# Designing a minibinder against CcmA

This site on the bacterial cell shape determination protein CcmA poses a mixed chemical problem: its strands offer backbone hydrogen bonds, but hydrophobic side chains lie among charged ones. A binder has to pay for the water it strips from this surface.

Target sequence: MINKKIKNIQTMIGLDMVIDGSVKLDNGIIVYGQIKGSIKTKGPVRLAKSAIVNGDIFGSDIRIAGVVDGDISSSGLVTLLKTCRVKGDITYKKLVVEDGAKFEGKCEIVIENSNISY

Starting minibinder: QTYVFEADKPFEFDLEEIKKALKNDKDFVALMKEKLEKVPRKRMFALFSAIQRIMKEAGFKGVEIFNSPKHVSLRVTLDGEEHTFEKED

Backbone model:
């Protein structure tokens, strides 16, 4: 089935870390802790079960097992894992929703030739 | 269970039926009423996503999906008039 979750992850936010501010990076990120602000990357975003993000998330492939209060914008695949709780609008080319995932908000598929800001 | 939506993959719903119904507002509304009765809640998001894609590819501007854990709705604008189709589990 599916391959490695993420290549090119160079950033990990540990379980005991709380960031008050936005995070901007070029490559992928794994979050175990809390971010009070937005995440902006050209790479993949992985939120562990323990992660809490209060802000918007922009990335290529986004996998959510934790809590998000904010909008999610992906240039590709969004995967809502069974433990996630998302409140906000979600934009994607493809969406995978595991049984048990909870999300509330508007959902918008992006077709080819649409521009997505990061 | 996992729900997978792929942009270029055939959907389990008859996409040509949907495209044909979009040519006439009454036909589209009738189709949606049928789908609301026959399609289970857990598959309704997939159907609404397929409809949103087809409508956006055809140039429609007013097509929104709202989802929550036990509720999903599709709001479309046809000739300046809004229509809302919803299913609750």
């Amino acid at each position: 089935m599916i391959n490695k979750k993420i290549k090119n992850i160079q950033t990990m936010i540990g379980l005991d870390m709380v960031i008050d501010g936005s995070v901007k990076l070029d490559n992928g990120i794994i979050v175990y802790g809390q971010i009070k602000g937005s995440i902006k990357t050209k790479g993949p975003v992985r939120l562990a079960k323990s992660a809490i993000v209060n802000g918007d998330i922009f990335g290529s492939d986004i996998r959510i097992a934790g809590v998000v209060d904010g909008d999610i914008s992906s240039s590709g695949l969004v995967t809502l894992l069974k433990t996630c709780r998302v409140k906000g609008d979600i934009t994607y080319k493809k969406l995978v929703v595991e049984d048990g995932a909870k999300f509330e908000g508007k959902c918008e598929i992006v077709i080819e030739n649409s521009n997505i800001s990061y | 269970q996992t729900y997978v939506f792929e942009a270029d993959k055939p959907f389990e719903f008859d996409l040509e039926e949907i495209k044909k119904a979009l040519k006439n507002d009454k036909d589209f509304v009738a189709l949606m009423k049928e789908k609301l009765e026959k399609v289970p809640r857990k598959r309704m998001f997939a159907l609404f996503s397929a409809i949103q894609r087809i409508m956006k590819e055809a140039g429609f501007k007013g097509v929104e999906i709202f989802n929550s854990p036990k509720h999903v709705s599709l709001r479309v604008t046809l000739d300046g008039e809004e229509h809302t189709f919803e299913k609750e589990d």

All structures here are models, so every effect on binding is computed rather than measured.

## Helix 3 and strand 1

Problem: Binder Lys56, on helix 3, forms a salt bridge with target Glu108 and a hydrogen bond to the backbone of target Ile109. What does K56A do?

Solution: Computed binding goes up, and K56A is carried forward. The pose shifts: Ala56 rests against target Ile109 and Ile111, and binder Gln52 gains a hydrogen bond to target Tyr92. A small nonpolar group probably suits these isoleucines better than a long charged one.

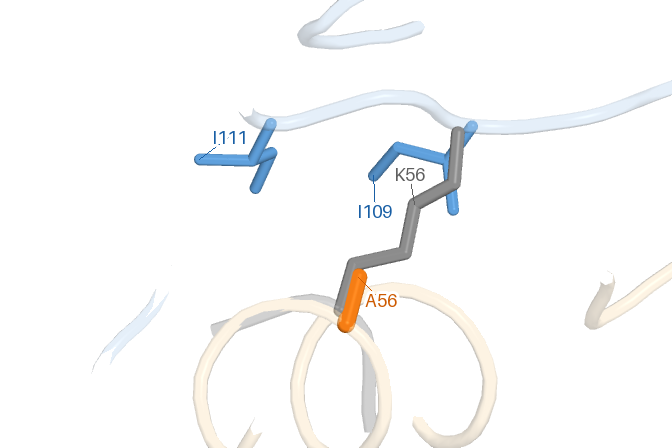
K56A, with the old side chain gray (overlaid on the new pose), the new one orange, and target Ile109 and Ile111 blue. These views use one predicted model apiece and draw its polar contacts as dashes; the text counts only contacts that most of the models share.

Problem: Binder Ala46, on helix 3, has no steady target contact. Binder Asn67, on strand 1, touches target Phe103 and hydrogen-bonds to the backbones of Phe103 and Gly105. How do A46K and N67V fare together?

Solution: Predicted affinity is about unchanged, and neither is kept. Lys46 finds no steady partner, while Val67 loses the Phe103 hydrogen bond but retains the other contacts.

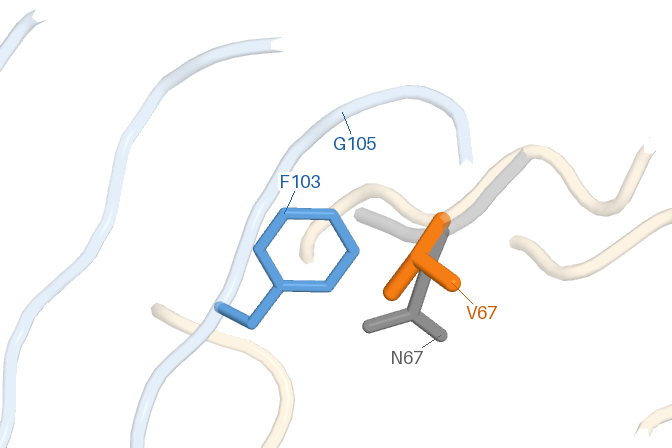
N67V beside target Phe103 and Gly105.

Problem: Binder Glu64, on strand 1, forms a salt bridge with target Lys106 but also touches the like-charged target Glu108. What follows from E64D?

Solution: The variant is predicted to bind better and becomes the running best. Asp64 touches Lys106, here without the salt bridge, and stays near Glu108 without pressing against it. The shorter side chain may ease repulsion.

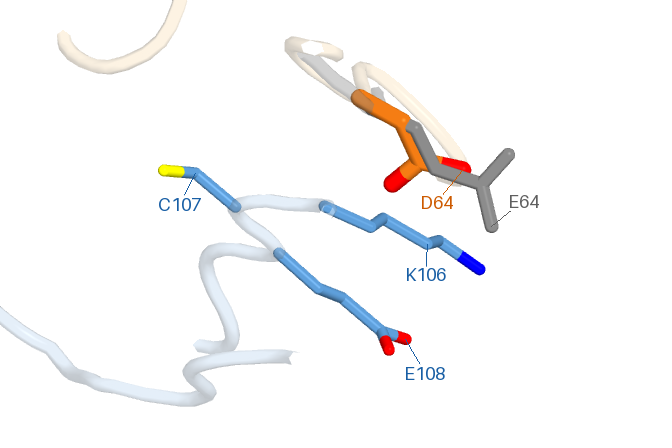
E64D with target Lys106, Cys107 and Glu108.

Problem: Binder Gln52, on helix 3, lies against target Tyr92 and Ile109 and hydrogen-bonds to Tyr92 and the backbone of target Cys107. What about Q52N?

Solution: Predicted affinity is far lower. The model cannot place the binder reliably, so the new contacts are unknown. Asparagine is plausibly too short to reach both hydrogen-bond partners.

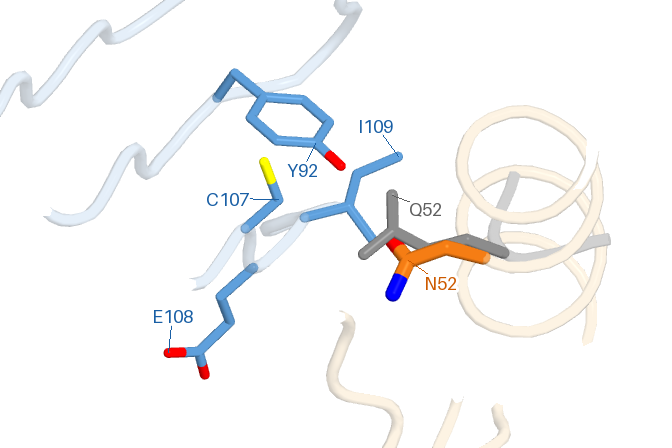
Q52N with target Tyr92, Cys107, Glu108 and Ile109.

Problem: Neither binder Gln1, in the N-terminal loop, nor Ser49, on helix 3, steadily touches the target in the running best. What do Q1T and S49I do?

Solution: This variant is expected to be a stronger binder, and both mutations are kept. Ile49 meets target Leu95 and Val97, while Thr1 stays unengaged. Burying that hydrophobic patch is a likely reason, though neither mutation is tested alone.

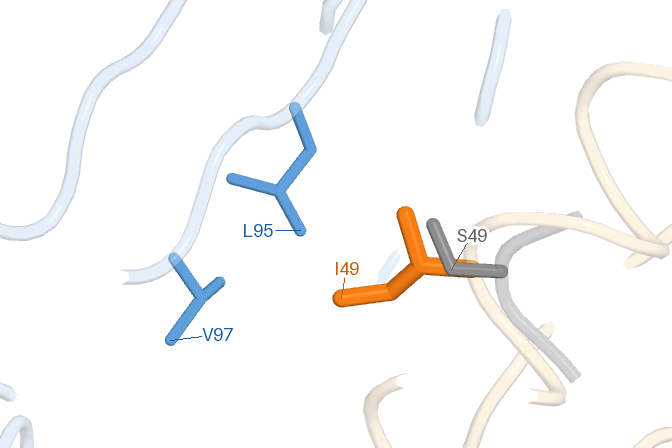
S49I beside target Leu95 and Val97.

Problem: Binder Asn67 still hydrogen-bonds to target Phe103 and Gly105. What does N67V do alone?

Solution: Computed binding goes down. Val67 touches target Phe103 and Glu104 and keeps the backbone pairing with Gly105, but its side chain cannot hydrogen-bond. That loss probably matters, and may be masked in the earlier pair by Lys46 or the different background.

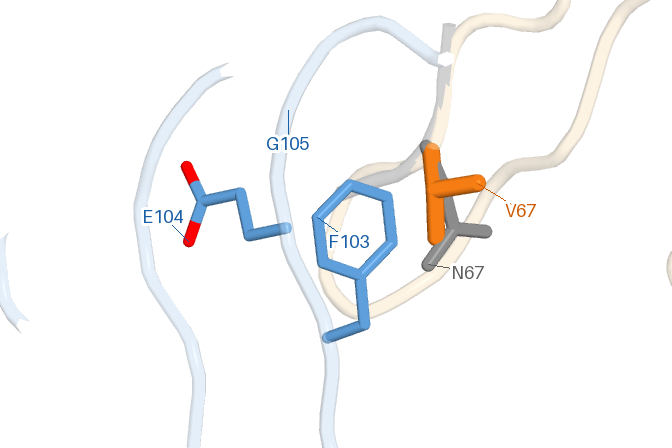
N67V with target Phe103, Glu104 and Gly105.

Problem: Binder Phe48, on helix 3, makes no lasting target contact, and binder Phe66, on strand 1, leans on target Lys106. How do F48M and F66Y fare?

Solution: The variant is predicted to bind about as well as the running best, which stands. Met48 stays unengaged and Tyr66 still meets Lys106, suggesting that either ring can cover the lysine's hydrocarbon stem.

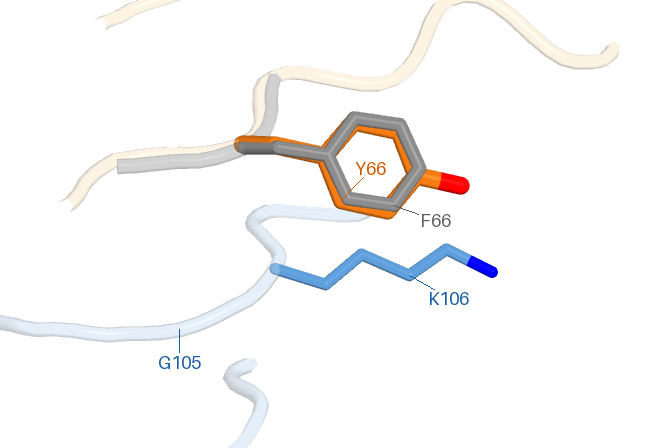
F66Y beside target Gly105 and Lys106.

Problem: Binder Ala56 sits against target Ile109 and Ile111. What happens with A56E?

Solution: It is predicted to bind far more weakly. Glu56 touches only Ile109, and binder Arg53 loses contact with target Lys94 and Ile109. A carboxylate is probably costly on this hydrophobic patch, especially with target Glu108 nearby.

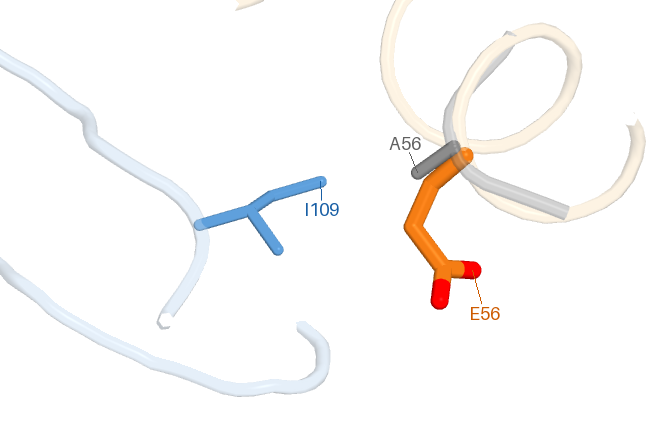
A56E near target Ile109, with the old binder overlaid on the new pose.

Problem: Binder Phe28, on helix 2, has no steady target partner, while binder Asn67 bonds to target Phe103 and Gly105. What comes of F28L with N67V?

Solution: Computed binding drops sharply. Val67 again lacks the Phe103 hydrogen bond, Leu28 gains no contact, and the binder's N-terminal loop loses contacts with target Asp99 and Ala101. F28L may add to the cost by disturbing the binder's fold.

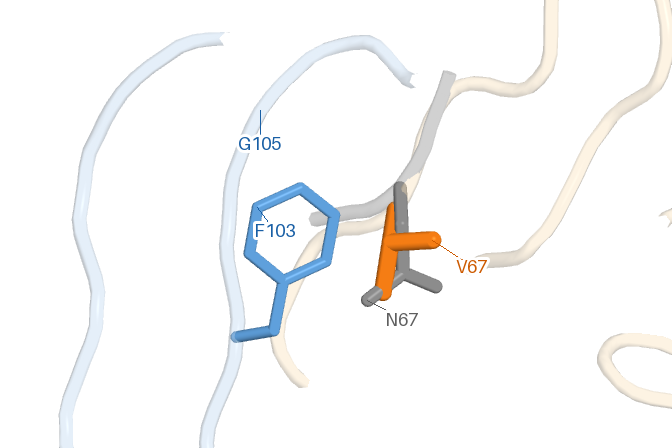
N67V with target Phe103 and Gly105.

Problem: Binder Ala46 still lacks a steady contact. What does A46K do alone?

Solution: Predicted affinity hardly moves, and the mutation is not kept. Lys46 now forms a salt bridge with target Asp99 and a hydrogen bond to the backbone of target Val97. These may only repay the cost of desolvating and ordering a lysine.

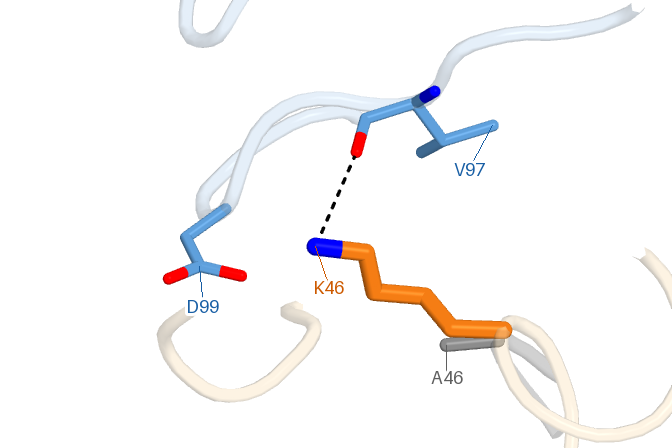
A46K beside target Val97 and Asp99.

Problem: Binder Glu82, on strand 3, has no steady target contact, unlike Asn67 with its bonds to target Phe103 and Gly105. What about N67V with E82T?

Solution: This is expected to be a much weaker binder. Val67 touches target Glu104 but forfeits the Phe103 hydrogen bond, and a salt bridge that binder Asp64 makes with target Lys106 in the running best disappears. Thr82 has no steady contact, so its share is unclear.

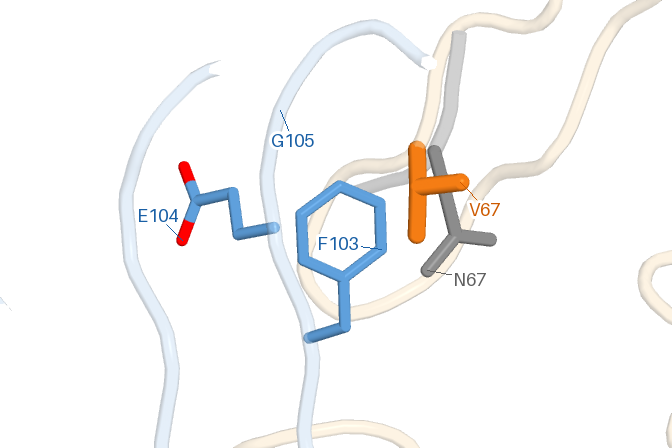
N67V near target Phe103, Glu104 and Gly105.

## The N-terminal loop, alongside helix 3 and strand 1

Problem: Binder Ala7, in the N-terminal loop, hydrogen-bonds through its backbone to target Asp99. What does A7L do?

Solution: Computed binding falls steeply. The pose shifts, Leu7 holds no steady contact, and binder Phe5 leaves target Val97 and Ala101. The extra bulk probably unseats the loop.

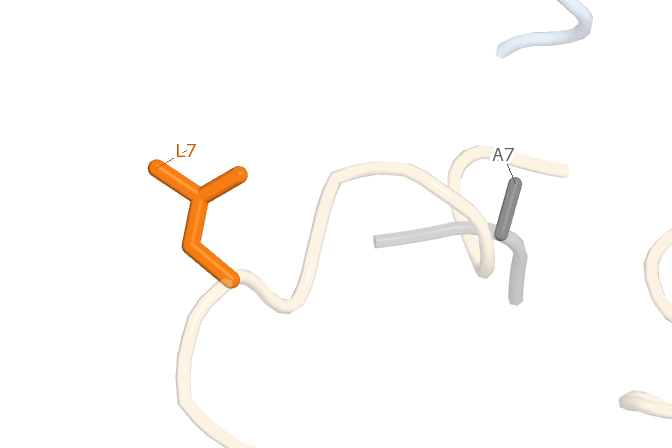
A7L, with the old binder overlaid on the new pose and no target residue close enough to draw.

Problem: Binder Thr2, in the same loop, touches target Lys102. How does T2L fare?

Solution: It is predicted to bind much worse. Leu2 still touches Lys102, but binder Phe5, Ala7 and Ile49 lose contacts with target Ala101, Asp99 and Val97, respectively. The smaller, polar threonine may help position the loop.

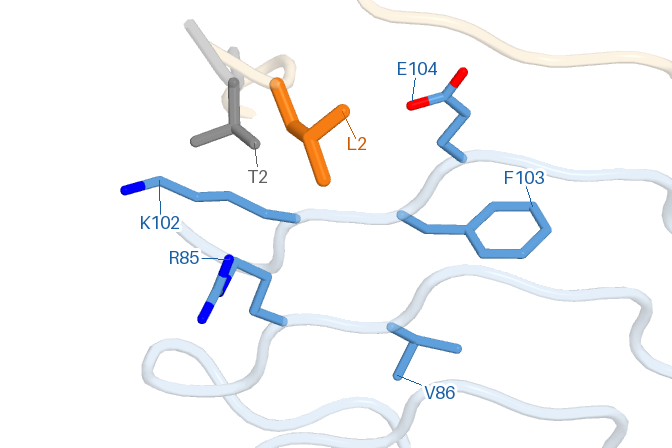
T2L with target Arg85, Val86, Lys102, Phe103 and Glu104.

Problem: Binder Ile51, on helix 3, has no lasting target contact, and binder Phe66 rests on target Lys106. What do I51A and F66Y do together?

Solution: Predicted affinity is much lower. Tyr66 keeps its contact and Ala51 makes none, but the pose shifts and the loop loses contacts with target Asp99 and Ala101. Since F66Y is tolerated alongside F48M, suspicion falls on I51A, which may loosen the binder's internal packing.

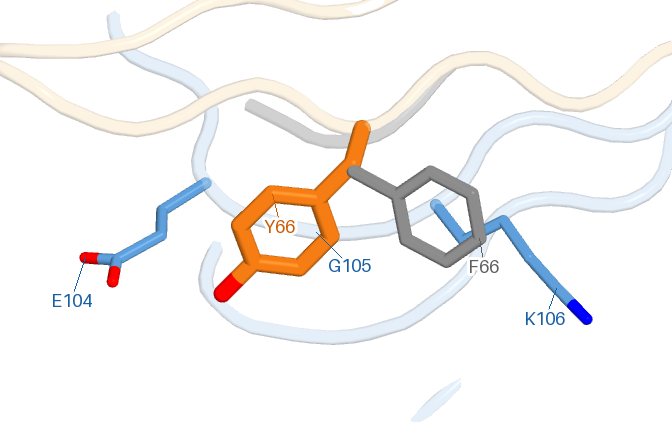
F66Y with target Glu104, Gly105 and Lys106.

Problem: Binder Ile65, on strand 1, pairs backbone to backbone with target Cys107. What follows from I65V?

Solution: The variant is predicted to bind more weakly. The pairing survives, yet the loop again loses contacts with target Asp99 and Ala101. The contacts at position 65 itself do not explain the result.

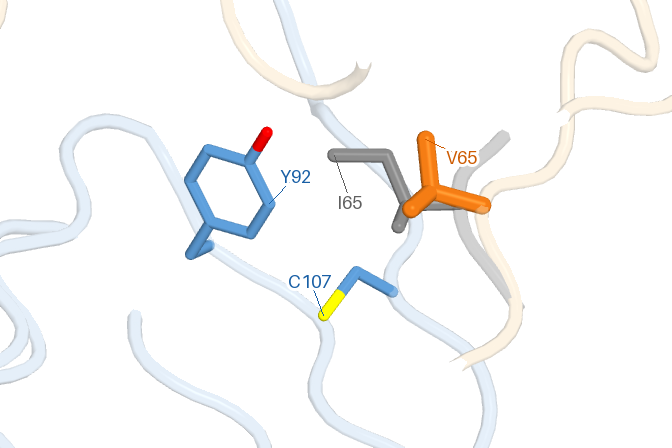
I65V beside target Tyr92 and Cys107.

Problem: Binder Ala56 meets target Ile109 and Ile111. What does A56V do?

Solution: Computed binding goes down, although Val56 touches both isoleucines. Its branched side chain may crowd the spot, and valine generally suits a helix less well than alanine.

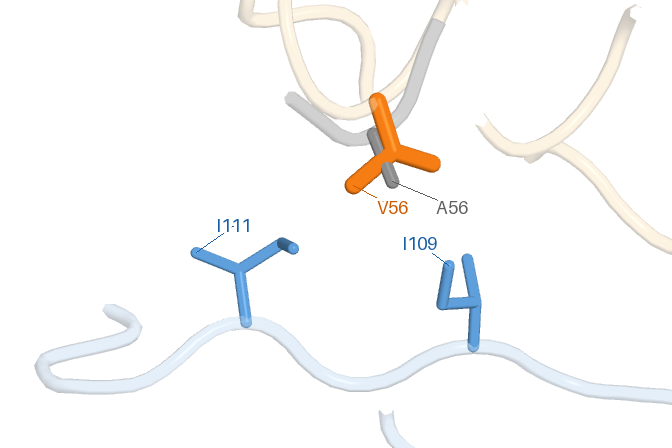
A56V with target Ile109 and Ile111.

Problem: Binder Phe66 lies against target Lys106. What happens with F66S?

Solution: A weaker binder is expected. Ser66 only grazes target Gly105 and Lys106, and binder Asp64 loses its salt bridge to Lys106. A ring may help hold that lysine in place.

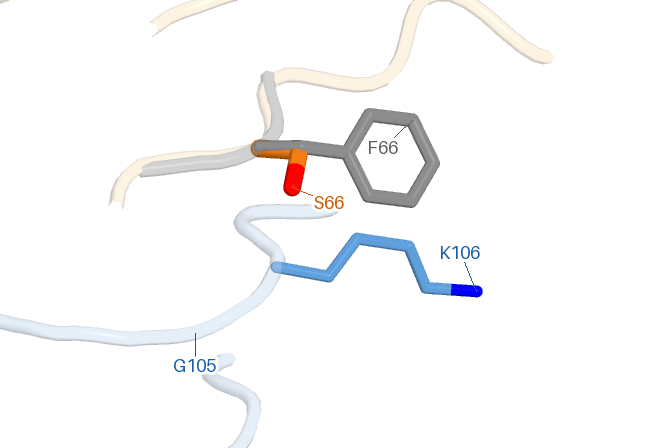
F66S near target Gly105 and Lys106.

Problem: Binder Phe5, in the loop, contacts target Val97 and Ala101. How does F5L fare?

Solution: Computed binding stays about level, and the running best stands. Leu5 keeps Val97, loses Ala101 and gains a backbone hydrogen bond with target Gly100, perhaps an even trade.

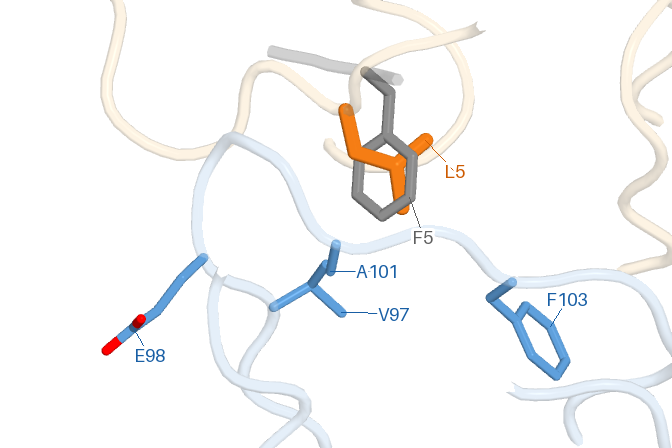
F5L with target Val97, Glu98, Ala101 and Phe103.

## The whole interface

The best design carries Q1T, S49I, K56A and E64D. It is predicted to bind far more tightly than the start, with a confidently modelled interface.

Final sequence: TTYVFEADKPFEFDLEEIKKALKNDKDFVALMKEKLEKVPRKRMFALFIAIQRIMAEAGFKGVDIFNSPKHVSLRVTLDGEEHTFEKED

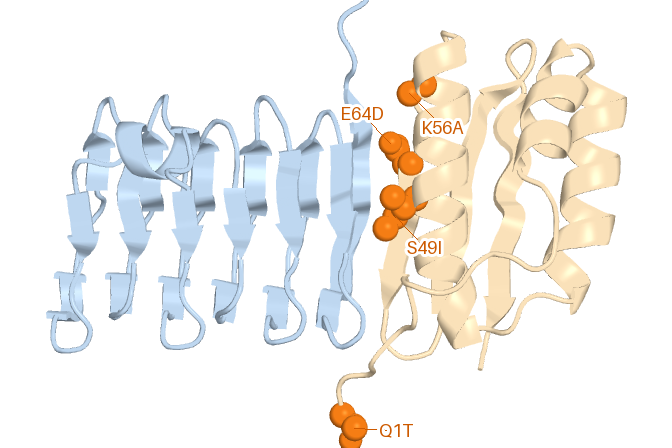
The final complex, with the target pale blue, the binder pale orange and the mutated side chains as orange spheres.

Along binder strand 1, the predictions favor backbone pairing from Ile65 and Asn67 to target Cys107 and Gly105, with the asparagine also bonding to the backbone of target Phe103. Beside target Lys106, they prefer a short acid at binder position 64 and an aromatic ring at 66. On helix 3, they favor the reach of Gln52, an alanine at 56 against the target's isoleucines, and probably a hydrophobic residue at 49 over target Leu95 and Val97. In the loop, they favor the compact Thr2 and Ala7, with phenylalanine or leucine at 5.

In the binder, the predictions argue against charge or bulk at 56, leucine at 2 or 7, valine at 67, and shorter side chains at 52, 65 or 66. They also suggest caution in trimming Phe28 or Ile51, which may support the interface from within the fold.